# An antibody Fv against a recombinase catalytic domain

The surface covered by this antibody comprised the end of a helix, the loop following it, and neighbouring strands and loops, with acidic side chains set beside two tryptophans. It belonged to a resolvase/invertase-type recombinase catalytic domain-containing protein from Oscillospiraceae. However plausible they look, the structures and binding effects described here were predicted, not measured.

Target: MSATSLPRKRGERMAAPKRVWLYGRIDRGGTNQVLDCQMEYLRCWAKEQGWVIAGETREIRSGISPDRPGLRDVTQAAAEGWMDAVVIKSMTRLCRNYLDTYAYINRLQELGVSLVSIKDQAILTAFTICL

Starting Fv: VH: EVQLVQSGAEVKKPGASVKVSCKASGYTFTDYWMHWVRQAPGQGLEWIGGILPLSGLTIYRRKFQGRVTMTADTSTSTVYMELSSLRSEDTAVYYCARSGRGRLDYWGQGTLVTVSS VL: DVQVTQSPSSLSASVGDRVTITCRSSQSLLASRGRQLLSWYLHKPGKAPQLLIYEASNRASGVPDRFSGSGSGTDFTLTISSLQPEDFATYYCMQSFGIPWTFGQGTKVEIK

Predicted complex (target, then binder):
Amino acid sequence: MSATSLPRKRGERMAAPKRVWLYGRIDRGGTNQVLDCQMEYLRCWAKEQGWVIAGETREIRSGISPDRPGLRDVTQAAAEGWMDAVVIKSMTRLCRNYLDTYAYINRLQELGVSLVSIKDQAILTAFTICL
Amino acid sequence: EVQLVQSGAEVKKPGASVKVSCKASGYTFTDYWMHWVRQAPGQGLEWIGGILPLSGLTIYRRKFQGRVTMTADTSTSTVYMELSSLRSEDTAVYYCARSGRGRLDYWGQGTLVTVSS
Amino acid sequence: DVQVTQSPSSLSASVGDRVTITCRSSQSLLASRGRQLLSWYLHKPGKAPQLLIYEASNRASGVPDRFSGSGSGTDFTLTISSLQPEDFATYYCMQSFGIPWTFGQGTKVEIK
Repeated sequence: MSATSLPRKRGERMAAPKRVWLYGRIDRGGTNQVLDCQMEYLRCWAKEQGWVIAGETREIRSGISPDRPGLRDVTQAAAEGWMDAVVIKSMTRLCRNYLDTYAYINRLQELGVSLVSIKDQAILTAFTICL
Repeated sequence: EVQLVQSGAEVKKPGASVKVSCKASGYTFTDYWMHWVRQAPGQGLEWIGGILPLSGLTIYRRKFQGRVTMTADTSTSTVYMELSSLRSEDTAVYYCARSGRGRLDYWGQGTLVTVSS
Repeated sequence: DVQVTQSPSSLSASVGDRVTITCRSSQSLLASRGRQLLSWYLHKPGKAPQLLIYEASNRASGVPDRFSGSGSGTDFTLTISSLQPEDFATYYCMQSFGIPWTFGQGTKVEIK
């Protein structure tokens, strides 16, 4: 099993902007202020990359189960074709469980959507995640 | 058979609000986005926004942000679009359209909204 | 905003003519997996628009073979190989790559 690094931007290569959906999550002990900071981090990073932000989803929920309202919204946005990638701060924002995380990434791949995890630099597209 | 049936024509004064309904049948209502598109007299088609009925997630064209509200009632398989602070330039035929993967494959019959003083 | 511009704005043609309409986007409409996020619609007065072509080249269900779409990136074409009486209408392209979704200004196909 291997992971790939985040795409590296160079000034001459980005002819068409990448369309992204931002997803932020903090555990149920967190505050909206902390989540606001996470979302602003994602927005700034996406703008710096020259990506078009198609939408955002945020929630204060446990990461134990992938079956939660925010991820269902992201999945349905992916099914509609709003984005090419979902952007998260780190893998723990998606799920705490390794197998659930890879299952969800594979589901995004089936919809033609990749995952970008900024802090981890571990997963750039679902095509590079092997079971 | 997929069908989208819209509410009847409306006549409104400037400053009022209008709420147009779109009742869906013949498919799983919560699996598809519903979009709204309008056409003013002598003009082309203009996308307004869309709603995902299951969660109520919406995306609006910026010019309508703050004046448009889309809602869905899953018990009746009906989507609503409310447009407030109406102006004469909001006079148009309003269409709902089901979407899958960025294409508007089934359309309602249209609802004429006339805004006149 | 992503803009799409159609050409021509109108045309006159006879039954049996080959008709070509172009749509040009202000930026590439190429998404992941090679998808070209451009669709074509037919609109007659008093009726709802009808989907003809999606993802640049795929005919929607029930659309006759005389309609075809082609193109990639920023340049797209709708072709009607042999115009029929029911094809006199206004045609629109639409991009669904970026928000807001936008339509071309329309091409009115009129009987000569």

Antibody residues carry H: for the heavy chain or L: for the light, and target residues have no prefix. Numbering is sequential along each chain.

In the starting model, E80 at the end of the helix formed hydrogen bonds with H:H35, H:S99 and the backbone of H:R101 and H:G102. In the following loop, W82 was surrounded by H:W33, H:H35, H:W47, H:I59, L:I99 and L:W101. CDR-H2 covered W21, D73 and Q76 on one flank, while the light chain reached R19, D84 and G112 on the other.

## Around E80 and W82

The first mutant, H:I59T/H:S99Y/L:F97K, came out far behind the starting design in the prediction. Originally, H:I59 lay against W21 and W82, H:S99 hydrogen-bonded to E80, and L:F97 rested on R19. The mutant could not be placed reliably. Lost packing, a crowded tyrosine and repulsion between lysine and R19 were all possible causes.

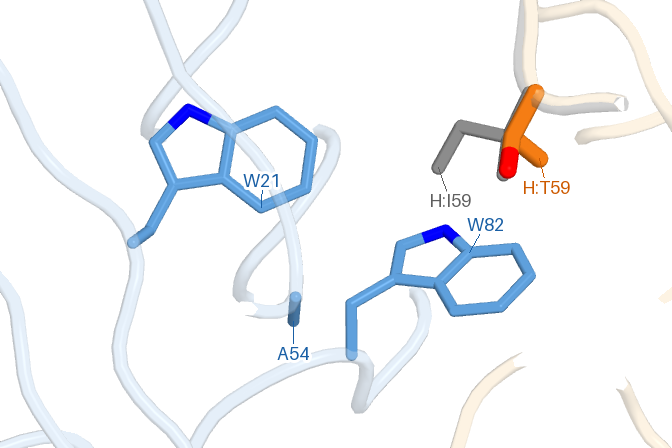
H:I59T is laid onto the earlier pose near W21, A54 and W82, with the old side chain gray, the new one orange and target residues blue. These views use one predicted model apiece and draw its polar contacts as dashes; the text counts only contacts that most of the models share.

H:H35R/H:G102R was predicted to impair binding severely, leaving the starting design as the current lead. Both original residues had hydrogen-bonded to E80, from CDR-H1 and CDR-H3 respectively. Arginine can pair well with glutamate, but two such long, charged side chains may not have fitted here. No dependable complex emerged to check this.

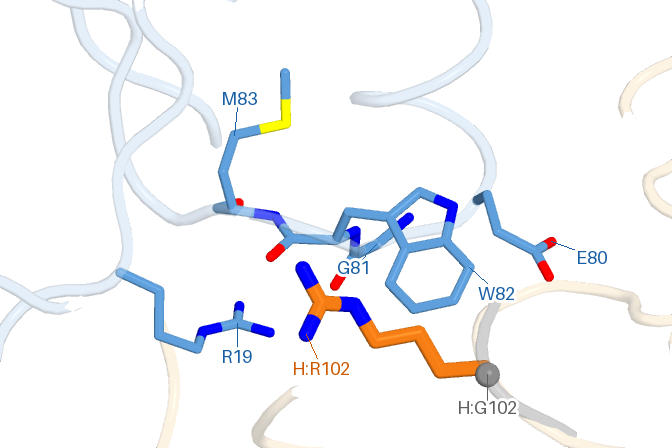
H:G102R is superimposed on the earlier pose beside R19, E80, G81, W82 and M83.

H:G102L/L:I99R was superior by the score and became the current lead. The leucine kept a backbone hydrogen bond to E80 and added packing against E80, G81 and W82, which glycine had no side chain to supply. In CDR-L3, the arginine only grazed A54 and G55, whereas isoleucine had packed against A54 and W82. H:W33 also lost its contacts with Q76 and A77, and H:H35 its bond to E80. The leucine's packing plausibly outweighed these losses, although the two replacements were not tested separately.

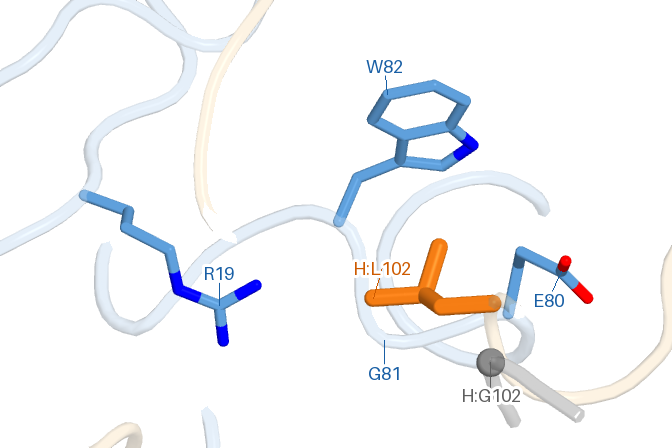
H:G102L is shown with R19, E80, G81 and W82.

## The W21 flank and the A54 loop

Adding H:L57M/H:G100N was predicted to be beneficial, and both replacements were carried forward. Methionine in CDR-H2 covered W21 and D73 as leucine had, and asparagine in CDR-H3 stayed at the fringe of E80. The gains appeared elsewhere, as L:R99 now hydrogen-bonded to the A54 backbone and lay against W82. The Fv may have settled a little differently, but the contacts at the replaced positions did not explain the gain.

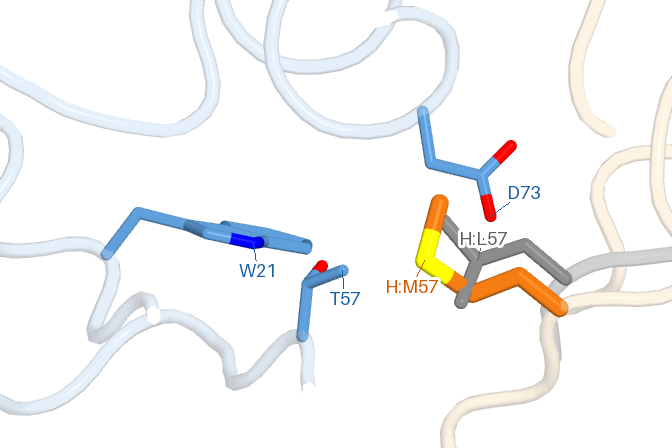
H:L57M is shown beside W21, T57 and D73.

The CDR-L3 mutant L:G98Y/L:W101Y was inferior to the current lead by the score. L:Y98 added a contact with V52, and L:Y101 still met W82. In CDR-H3, H:R101 gained packing against E80, while H:L102 lost it against G81. Perhaps the smaller ring at L:101 covered W82 less well, a cost that a new peripheral contact could not repay.

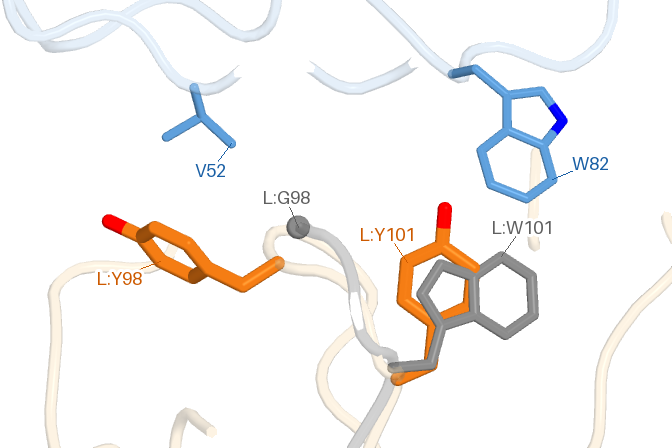
L:W101Y and L:G98Y appear with V52 and W82.

## The side chains enclosing W82

H:L102H/L:W101M was predicted to be strongly deleterious. Both new side chains still reached W82, but histidine lacked the leucine's backbone bond to E80 and its packing against E80 and G81. A flat, polar ring probably suited the helix end less well, and losing the aromatic surface of L:W101 may have added to the cost.

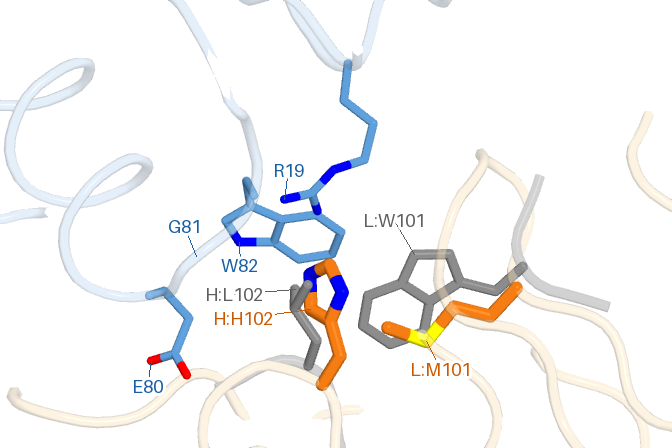
H:L102H and L:W101M are drawn with R19, E80, G81 and W82.

H:H35F/L:L37D fell far behind the current lead in the prediction. H:H35 had rested against W82, and L:L37 in CDR-L1 had only brushed R19. The mutant's placement was too uncertain to give new contacts. An aspartate near R19 might look attractive, but partly burying its charge could be costly, as could removing the histidine's polar groups.

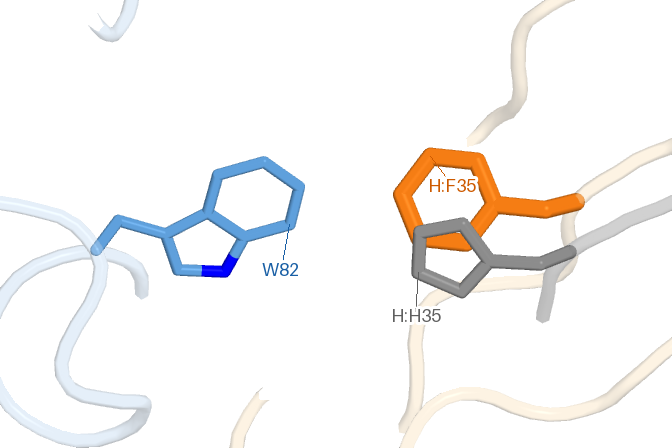
H:H35F is shown next to W82.

H:W33F/H:R101K/L:P100A came out ahead in the prediction and became the current lead. The smaller CDR-H1 ring kept its packing against E80 and W82 and also reached A77, while the nearby H:T30 backbone gained a hydrogen bond to Q76. Lysine preserved the arginine's bonds to the A79 backbone and E80. Neither proline nor alanine at L:100 made lasting target contact, and L:R99 lost its A54 hydrogen bond and W82 packing. A closer fit of CDR-H1 along the helix was one reasonable reading, though any of the replacements could have contributed.

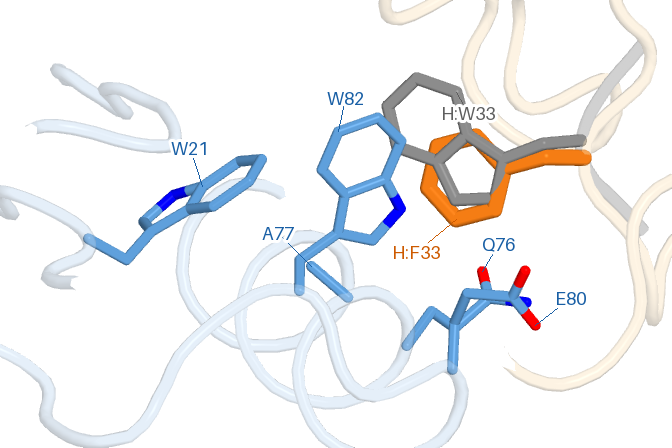
H:W33F is drawn among W21, Q76, A77, E80 and W82.

## CDR-H3 and CDR-L3, between E80 and R19

H:L102G/L:R99I, which restored two starting residues, was far inferior by the score. It removed the side chain that covered E80, G81 and W82 and exchanged the one lying against A54, and no reliable binding geometry remained. This agreed with the earlier gain from the opposite pair of replacements, again without separating them.

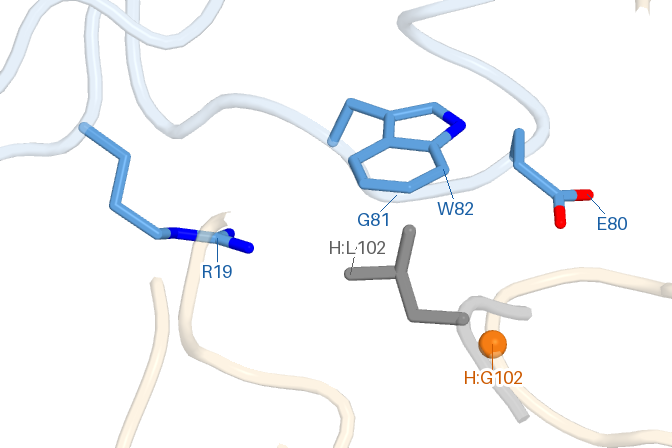
H:L102G is shown with R19, E80, G81 and W82.

H:K101N/L:F97Q/L:G98V was predicted to be very harmful. The shorter asparagine lost the lysine's hydrogen bonds to A79 and E80. Glutamine still lay against R19, and valine, like glycine, only skimmed V52. L:S32 also let go of D84. H:L52 gained contact with D73 and L:R35 no longer sat near the like-charged R19, but neither apparently made up for the lost bonds on both chains.

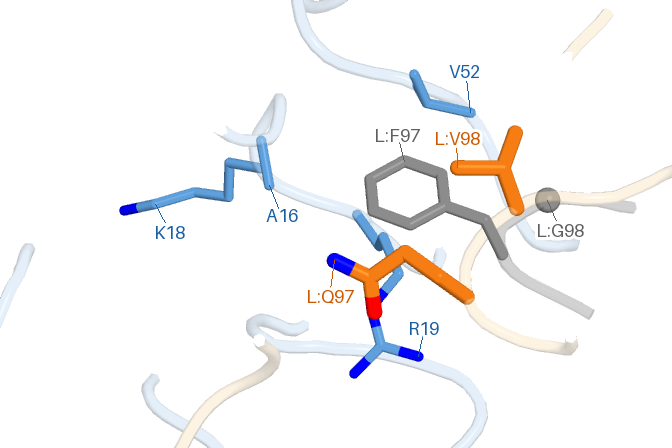
L:F97Q and L:G98V appear beside A16, K18, R19 and V52.

With H:L102I/L:S96R, binding was predicted to be greatly impaired. Isoleucine made only glancing contact with E80 and G81, and H:K101 lost its bond to A79, although the H:D31 backbone gained one to Q76. Isoleucine branches closer to the backbone than leucine and may have shifted the loop. Meanwhile L:R96 put a positive charge near R19, where serine had made no stable contact.

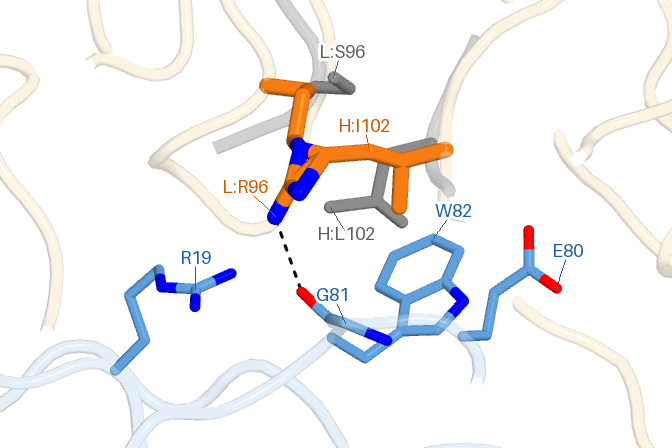
H:L102I and L:S96R are drawn with R19, E80, G81 and W82.

## Along the helix from D73 to the W82 loop

H:F33K/H:K101E/L:R33H came out far behind in the prediction. It replaced the ring lying on A77, E80 and W82, the lysine bonded to A79, and the CDR-L1 arginine touching G112. The mutant could not be positioned with confidence. Lost aromatic packing and a new negative charge beside E80 were likely liabilities.

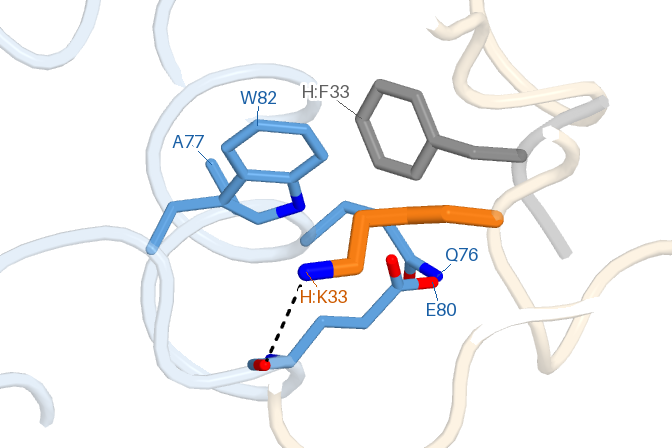
H:F33K is shown with Q76, A77, E80 and W82.

By the score, H:S55L/H:L102W was far inferior to the current lead. Leucine in CDR-H2 lacked the hydroxyl with which serine had bonded to D73, and tryptophan may have been too large for the space beside G81. With no trustworthy model of the complex, both explanations remained inferences.

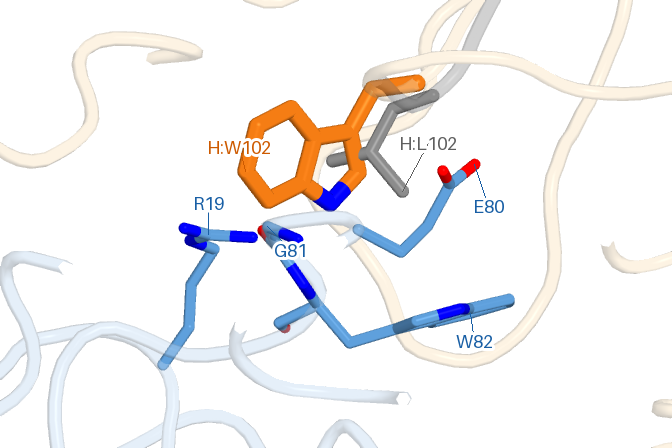
H:L102W is laid onto the earlier pose near R19, E80, G81 and W82.

H:H35Y/L:W101I was predicted to be roughly neutral and was not carried forward. Tyrosine kept the histidine's packing against W82 and added hydrogen bonds to E80 and W82. Isoleucine still touched W82, as H:W47 now did too. However, H:T30 lost its bond to Q76, H:F33 left W82, and H:M57 left W21, so gains and losses seemed to cancel. Position H:35 could evidently hold a larger ring, at least alongside a smaller residue at L:101.

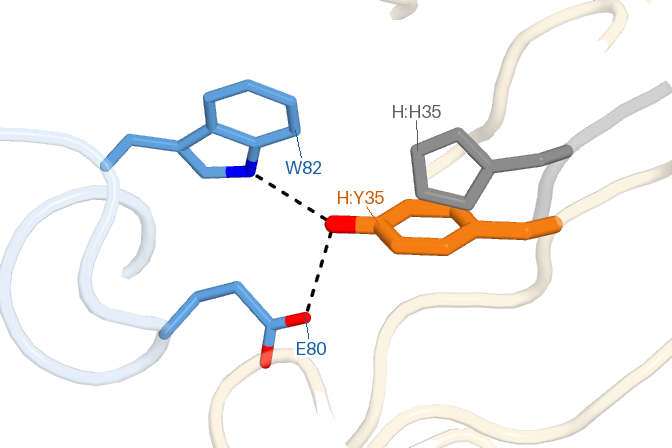
H:H35Y appears with E80 and W82.

H:S99L/H:K101R/L:W101Y was predicted to be highly deleterious. The original residues had bonded to E80 and A79 and covered W82, and the mutant found no convincing orientation. Arginine at H:101 had served in earlier leads, whereas L:W101Y had already been part of a smaller setback. Suspicion therefore fell partly on that tyrosine and particularly on H:S99L, which exchanged a hydrogen-bond partner of E80 for nonpolar bulk.

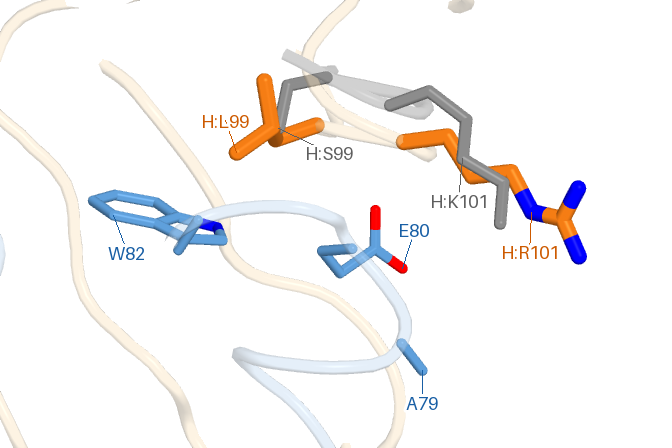
H:K101R and H:S99L are drawn with A79, E80 and W82.

## The interface as a whole

The best design carried H:W33F/H:L57M/H:G100N/H:R101K/H:G102L/L:I99R/L:P100A. It came out far ahead of the starting Fv in the prediction, with an interface modelled at moderate confidence.

Final Fv: VH: EVQLVQSGAEVKKPGASVKVSCKASGYTFTDYFMHWVRQAPGQGLEWIGGILPLSGMTIYRRKFQGRVTMTADTSTSTVYMELSSLRSEDTAVYYCARSNKLRLDYWGQGTLVTVSS VL: DVQVTQSPSSLSASVGDRVTITCRSSQSLLASRGRQLLSWYLHKPGKAPQLLIYEASNRASGVPDRFSGSGSGTDFTLTISSLQPEDFATYYCMQSFGRAWTFGQGTKVEIK

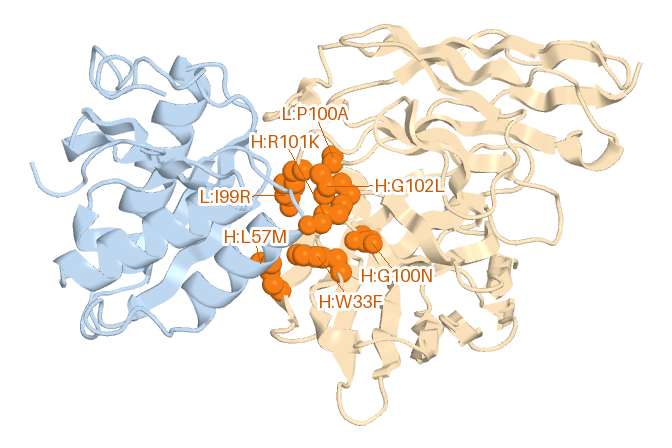
The whole final complex is shown with the target pale blue, the binder pale orange and the side chains that differ from the start as orange spheres.

Every mutant combined replacements, so preferences at single positions were inferred. Above all, the predictions favored hydrogen bonds to the helix end at A79 and E80, together with a largely nonpolar enclosure for W82. In CDR-H3 that meant a small hydroxyl at H:99, a long basic side chain at H:101 and leucine at H:102. Around W82 they favored phenylalanine at H:33, isoleucine at H:59, and histidine at H:35 with tryptophan at L:101, although tyrosine with isoleucine did about as well at the last two positions. On the flanks, the favored design kept serines at H:55 and L:32 for D73 and D84, methionine at H:57 against W21, phenylalanine at L:97 against R19, and arginine at L:99 against A54.

The predictions went against combinations that put bulk at H:99, shortened or reversed the charge of H:101, exchanged the leucine at H:102 even for its isomer, or brought additional like charge close to E80 or R19.